# Side-chain swaps in a minibinder against a bacterial nucleotidyltransferase domain-containing protein

A loop tryptophan was the most distinctive residue of the site studied on this bacterial nucleotidyltransferase domain-containing protein. The structures and binding changes described here were all predicted by computation, and none was observed experimentally.

Target sequence: MKAHLPAYPLYGPELPASIADLVRLGVFLSDPDRVLLFGSQARGSAAPWSDWDLAFVGIRDRGGFTRLRIDVEEEPITLRDVDLVPFEEAGAGLQEEILRDGVVLYEK

Starting binder, 84 residues: MTKEELRALLEFALAEYQEDHVIILEKFPMLTSEIRKIDASGEAGTESGAARRASLKKMYARAQRLLPLAKEWIRDVTEELKAL

Predicted structure:
């Protein structure tokens, strides 16, 4: 599957290759407006074991996003821990954190 | 893809998987410590503390599932490199 993904341009900081691949797969499956990196990885304060927190804004294919979540858990694309947040479903406090700290990785 | 290009790609993948393996191993004592802190503080009785504790246990379970995969992926790439 990976060999046939569009080569979506990504912005922001250098990512582990498997995280960049996950973002591209997520864009392909869920068709969002944006993907933002947030949390400690975005702030530059991450410990080596810290999660990769990814917010998906404006998801158009909800079934595809569900597939992405299943893939992360059951047939992992990455050996890193990830947290996949559908922005519009997040609570106000989390939305505020994402907007404050977030680094845009992808924008349609 | 040339043999040289494939070797570079496999060497890059191997290095990343080896780092992941170390990270996974480091998670076990870290997650155990964080859970113990929550239990010792009594925060597990609060909604936010209980939620954090559950999240940490989920992370621990995932690390348990990923450890053998990391070993398998390292082994597989190592064998591919030997065959070049």
């Amino acid at each position: 599957m990976k060999a046939h993904l569009p080569a979506y341009p990504l912005y922001g900081p250098e990512l582990p290759a498997s995280i960049a691949d996950l973002v591209r797969l997520g864009v392909f499956l869920s068709d969002p407006d944006r993907v933002l990196l947030f949390g400690s990885q975005a702030r530059g304060s991450a410990a080596p074991w810290s999660d990769w927190d990814l917010a998906f804004v404006g998801i158009r294919d909800r079934g595809g996003f569900t597939r992405l979540r299943i893939d992360v858990e059951e047939e992992p694309i990455t050996l890193r821990d990830v947290d996949l947040v559908p922005f519009e479903e997040a609570g106000a406090g989390l939305q505020e954190e994402i907007l404050r700290d977030g680094v845009v990785l992808y924008e349609k | 893809m040339t043999k040289e290009e494939l070797r570079a790609l496999l060497e890059f993948a191997l290095a990343e998987y080896q780092e992941d393996h170390v990270i996974i191993l480091e998670k076990f004592p870290m997650l155990t410590s964080e859970i113990r802190k929550i239990d010792a503080s009594g925060e597990a009785g609060t909604e936010s503390g209980a939620a954090r504790r559950a999240s940490l246990k989920k992370m621990y379970a995932r690390a348990q599932r990923l450890l053998p995969l990391a070993k398998e992926w390292i082994r597989d790439v190592t064998e591919e490199l030997k065959a070049l």

The binder's first helix faced target P16–S18, P48, W49 and L79–D81, while its second faced V72, E73, P76 and L79–D81. Each round modified the reference, meaning the best design so far, and was compared with it.

## Round 1: E19F, I23L, L66E and A70L

With E19F, I23L, L66E and A70L, predicted affinity decreased sharply. Binder E19 had formed a salt bridge with target R80, I23 had packed against P48, W49 and R80, L66 had covered P76 and L79, and A70 had grazed L79. The variant could not be placed reliably. Putting a charge against P76 and L79 may have hurt, but no swap was isolated.

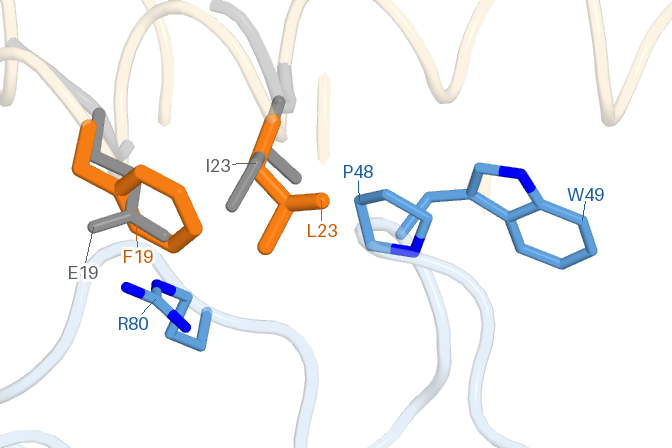
I23L and E19F overlaid on the reference pose near target P48, W49 and R80, with old side chains gray, new ones orange and target residues blue. Throughout, dashed lines are the polar contacts of just the one model drawn; the discussion ignores those that don't recur across predictions.

## Round 2: E16R, I24K, E26A and R65K

E16R, I24K, E26A and R65K came out far behind in the prediction. Binder E16 had hydrogen-bonded to target A17 and S18, and R65 had paired with E73, whereas I24 and E26 made only marginal contact. No dependable pose emerged. Reversing the charge at 16 was one plausible cause.

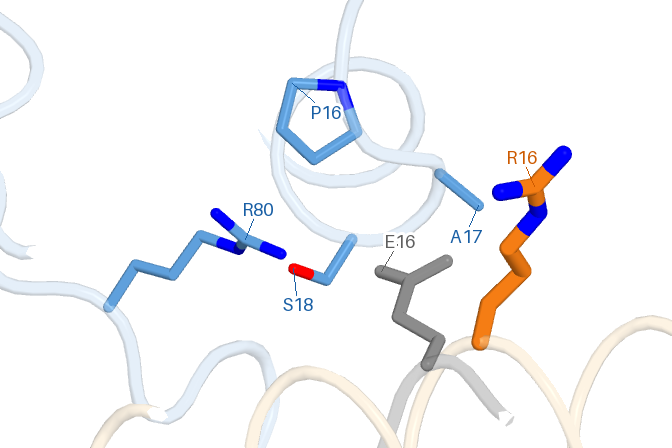
E16R with target P16, A17, S18 and R80.

## Round 3: D20E

D20E was predicted to be neutral. Like aspartate, glutamate packed against target L79 and R80 and formed a salt bridge with R80, but it also hydrogen-bonded to S18. Gains and losses elsewhere, including the loss of binder R62's bond to the R80 backbone, apparently balanced out. The reference kept D20.

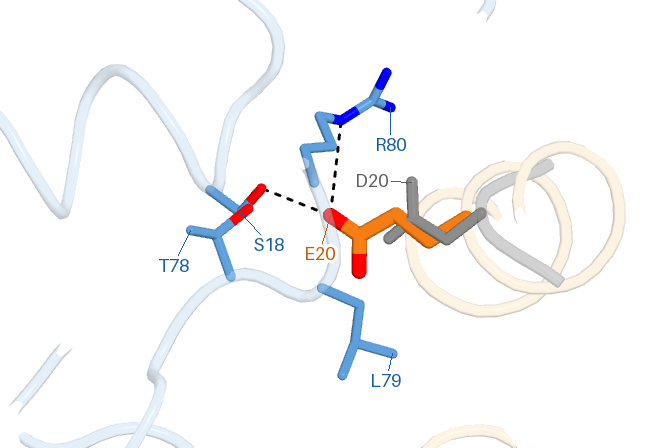
D20E with target S18, T78, L79 and R80.

## Round 4: L31A, A61K, R62K and K71L

Computed binding went down with L31A, A61K, R62K and K71L, and the pose became uncertain. Of these binder residues, only R62 had engaged the target steadily, bonding to the V72 and R80 backbones and pairing with D81. Lysine keeps the charge but lacks arginine's branched hydrogen-bonding group, which may have contributed.

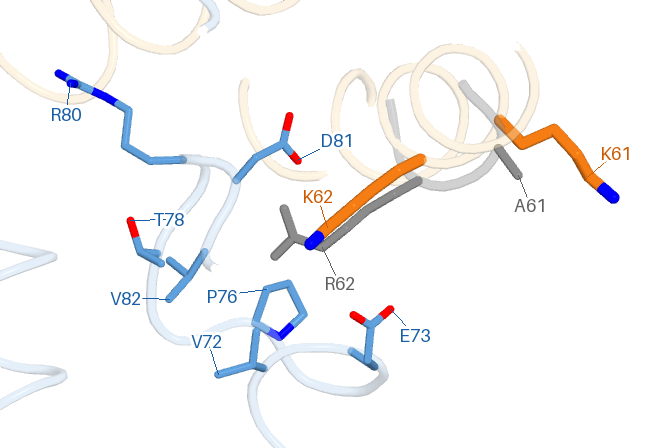
R62K and A61K with target V72, E73, P76, T78 and R80–V82.

## Round 5: F12S, D20H, I23H and K58Y

Together, F12S, D20H, I23H and K58Y were predicted to be severely damaging, and left no credible pose. Binder F12 and K58 had made little or no contact. The likelier culprits were the histidines, polar rings replacing D20's salt bridge to target R80 and I23's packing beside W49.

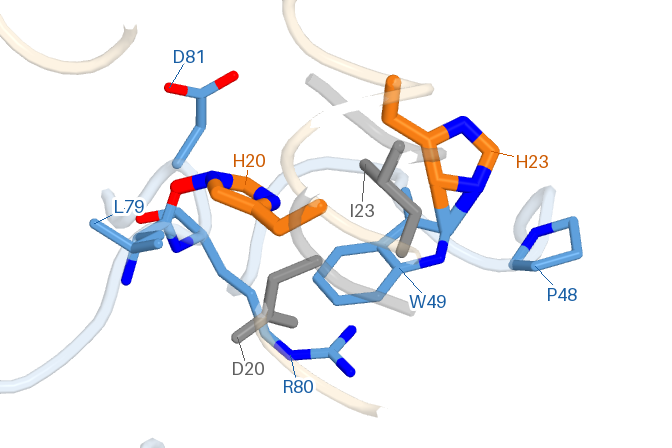
D20H and I23H with target P48, W49 and L79–D81.

## Round 6: E16I

Predicted affinity decreased with E16I. The binder's glutamate had rested against target P16 and A17, hydrogen-bonding to the A17 and S18 backbones and the S18 side chain. An isoleucine side chain cannot accept such bonds, which probably explained why the variant found no well-defined pose.

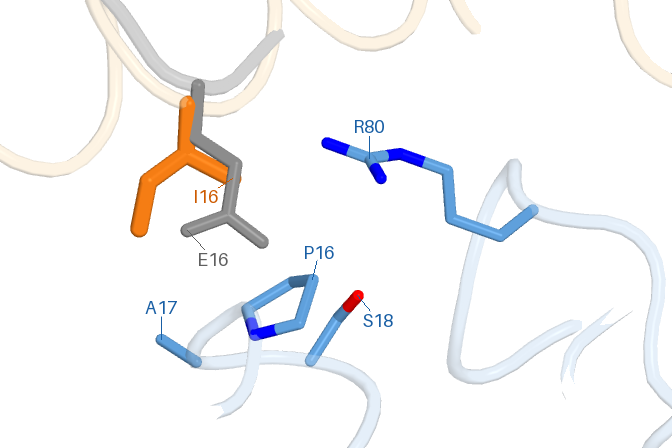
E16I overlaid on the reference pose near target P16, A17, S18 and R80.

## Round 7: L69H

L69H came out behind in the prediction. Histidine still packed against target P76, and binder W73 joined it, but binder R65 lost its salt bridge to target E73. Proline's nonpolar ring was presumably better served by leucine.

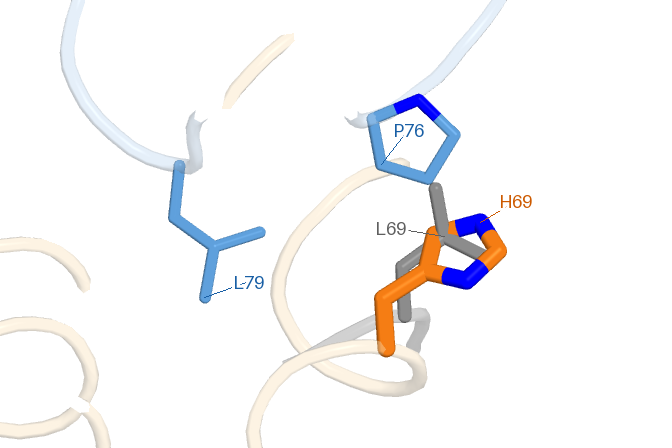
L69H with target P76 and L79.

## Round 8: A70M

Computed binding went down steeply with A70M. The binder's alanine had only brushed target L79, and the methionine variant could not be positioned with confidence. There was probably too little room for a larger side chain, which would also fit round 1, where leucine stood here.

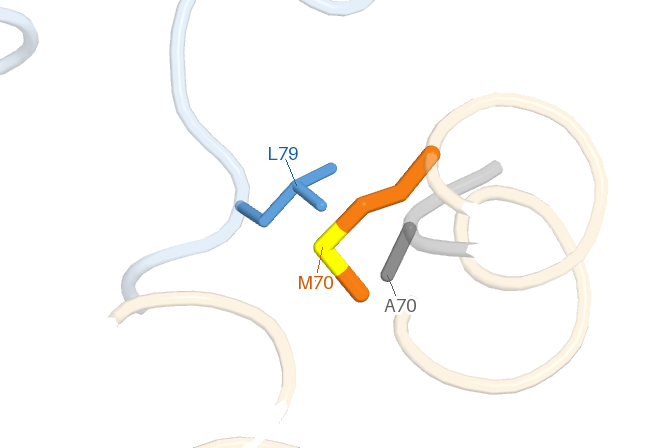
A70M with target L79.

## Round 9: D20Y

D20Y was predicted to be strongly deleterious, and its pose was unresolved. Aspartate had sat against target L79 and R80, pairing with the arginine. Tyrosine removed the charge and added a bulky ring, and either might have disrupted that spot.

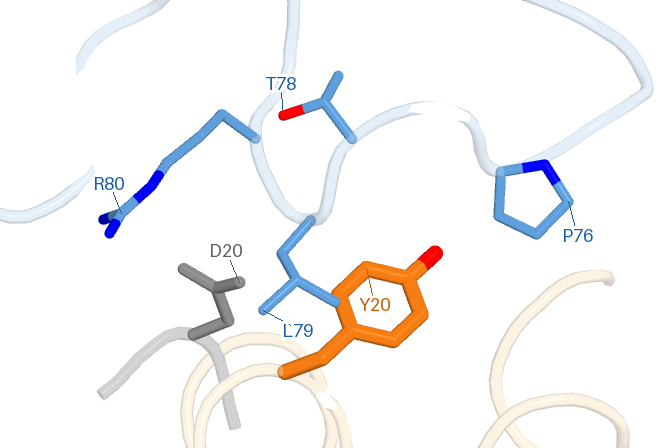
D20Y with target P76, T78, L79 and R80.

## Round 10: R62H

R62H lowered predicted affinity. Arginine's backbone hydrogen bonds to target V72 and R80 and its salt bridge to D81 gave way to glancing contact with V72 and D81. Histidine, shorter and mostly uncharged, apparently could not span these partners, and new packing of binder W73 against target I77 did not compensate.

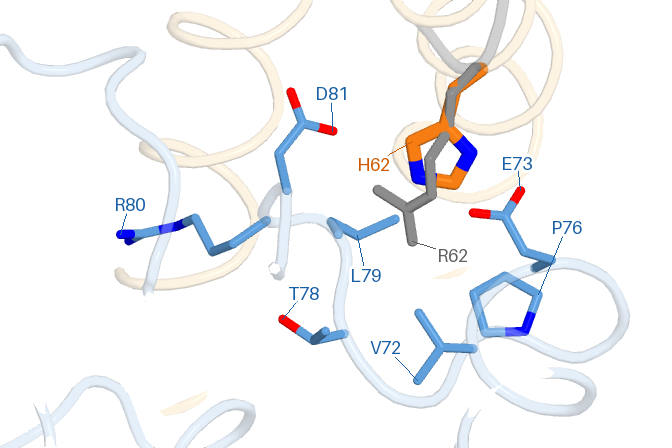
R62H with target V72, E73, P76 and T78–D81.

## Round 11: F28M

F28M was predicted to be damaging. Neither side chain touched the target steadily, so direct contacts offered no explanation. Binder R65 lost target E73, and L66 lost P76 as W73 gained it, perhaps reflecting a shift between the binder's helices.

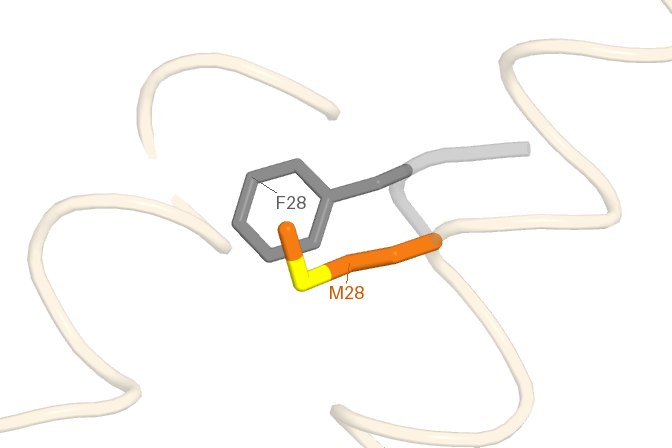
F28M, with no target residue near enough to draw.

## Round 12: D20S

D20S came out ahead in the prediction and became the reference. Serine kept the packing against target L79 and replaced the salt bridge to R80 with a hydrogen bond. Binder Y17 and A70 now packed against L79, and E16 against S18. Charge thus seemed dispensable here: a small polar residue may have let the helices settle closer, whereas tyrosine probably crowded them.

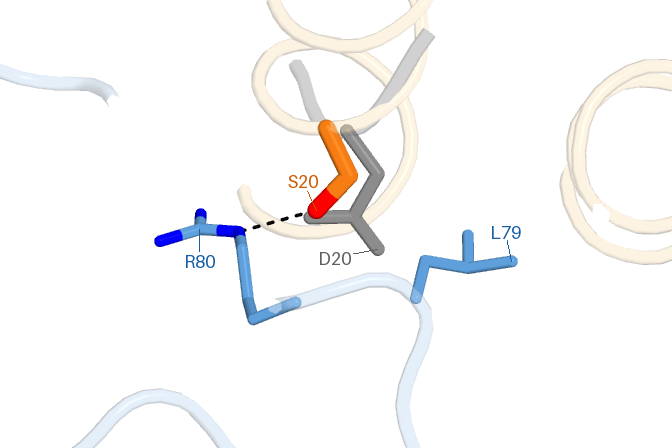
D20S with target L79 and R80.

## Round 13: I24L, E26Y, L66V and L69M

Computed binding went down with I24L, E26Y, L66V and L69M, so S20 remained the only change kept. Binder positions 24 and 26 lost their faint contacts with target L79 and W49, and I23 lost R80. V66 and M69 retained their predecessors' partners, and binder R62 and R65 gained backbone hydrogen bonds. These mixed changes did not clearly explain the decline.

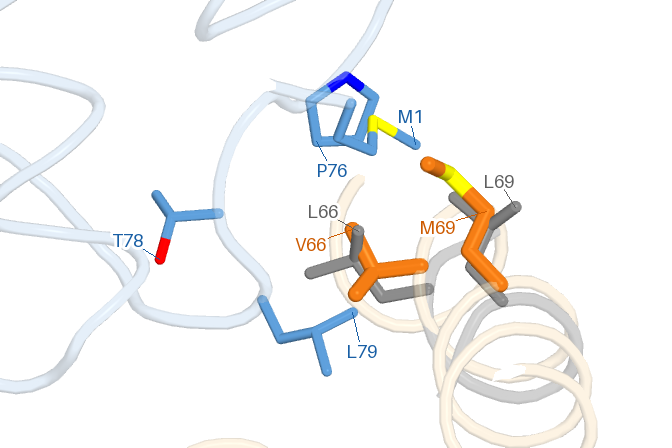
L66V and L69M with target M1, P76, T78 and L79.

## Round 14: A63Q

A63Q was predicted to be beneficial and was carried forward. Alanine had made no steady contact, but glutamine reached target D81 with a hydrogen bond, and binder K27 gained one to the W49 backbone. The longer amide probably helped by giving the target's carboxylate another donor.

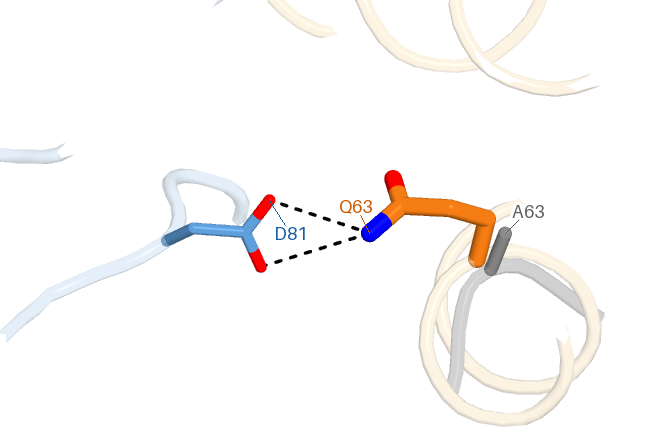
A63Q with target D81.

## Round 15: F12G, E26M, E47P and V77T

Predicted affinity increased with F12G, E26M, E47P and V77T, and all four entered the reference. Binder M26 packed against target W49, which glutamate had only skimmed, and K27 gained a salt bridge to D51. G12 gave up phenylalanine's packing against E14 and A17, while positions 47 and 77 stayed off the interface. Methionine suits an aromatic surface, but its share of the gain was not isolated.

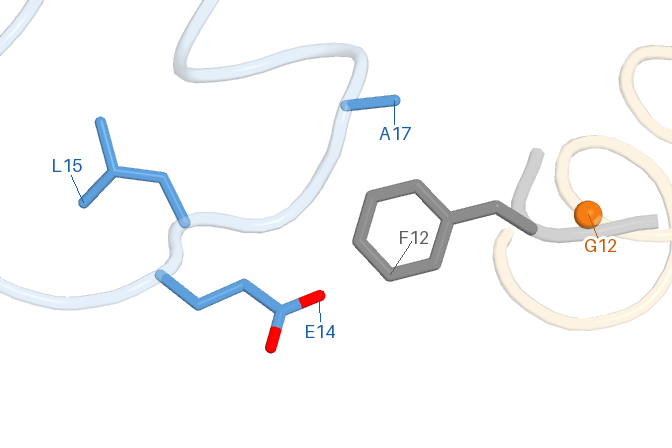
F12G with target E14, L15 and A17.

## Round 16: E19F

E19F came out behind in the prediction and was dropped. Phenylalanine packed against target P48 but forfeited glutamate's salt bridge to R80, and binder S20 lost its hydrogen bond to R80 too. The new nonpolar contact apparently did not repay the polar losses.

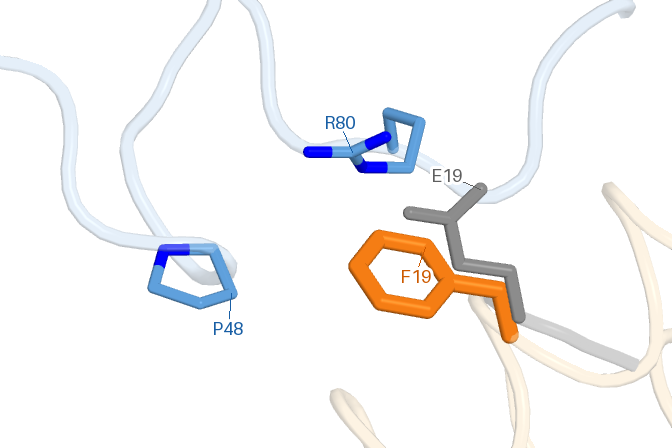
E19F with target P48 and R80.

## Round 17: E19Q, I23V, M26I and L66F

E19Q, I23V, M26I and L66F were predicted to be deleterious and were not kept. Binder Q19 only grazed target R80, V23 and I26 held W49, and F66 added P76 to its L79 contact. However, V23 and S20 lost R80, and Y17 and S20 lost L79. A looser hold on R80 was a plausible cause, as in round 16.

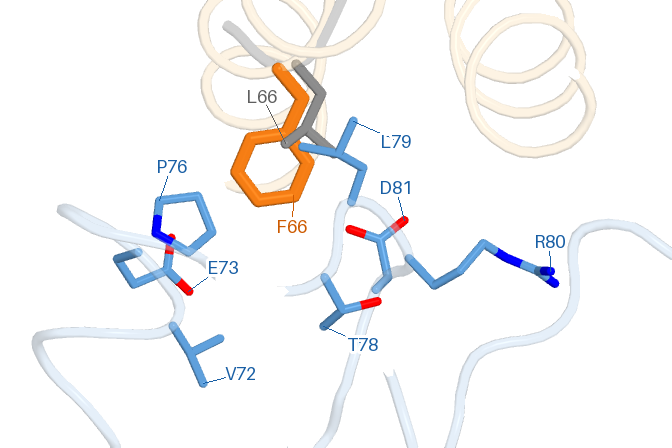
L66F with target V72, E73, P76 and T78–D81.

## The final design

The best design was that of round 15, carrying F12G, D20S, E26M, E47P, A63Q and V77T. It came out far ahead of the start in predicted binding, with a confidently modelled interface.

Final sequence: MTKEELRALLEGALAEYQESHVIILMKFPMLTSEIRKIDASGEAGTPSGAARRASLKKMYARQQRLLPLAKEWIRDTTEELKAL

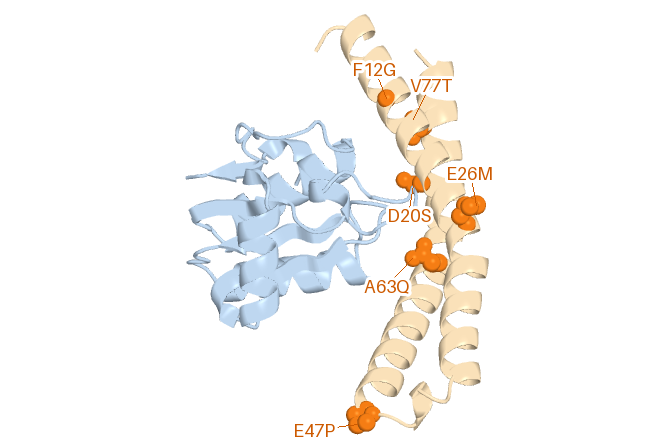
The final complex, with the target pale blue, the binder pale orange and side chains that differ from the start as orange spheres.

## What the target wants from a binder

The predictions favored well-matched polar partners: binder E16 for target A17 and S18, acidic E19 and small S20 for R80, and K27, R62 and Q63 around D81. Arginine at 62 also reached the target backbone, while R65 paired with target E73.

They also favored largely nonpolar cover for the loops. Binder I23, M26 and M30 lay against target W49, and Y17, L66, L69, A70 and W73 covered P76, I77 and L79, although most were not tested singly.

The predictions argued against bulky residues at binder positions 20 and 70, hydrophobic replacements for E16 or E19, histidine at 62 or 69, and methionine in place of F28, even though it lay off the interface.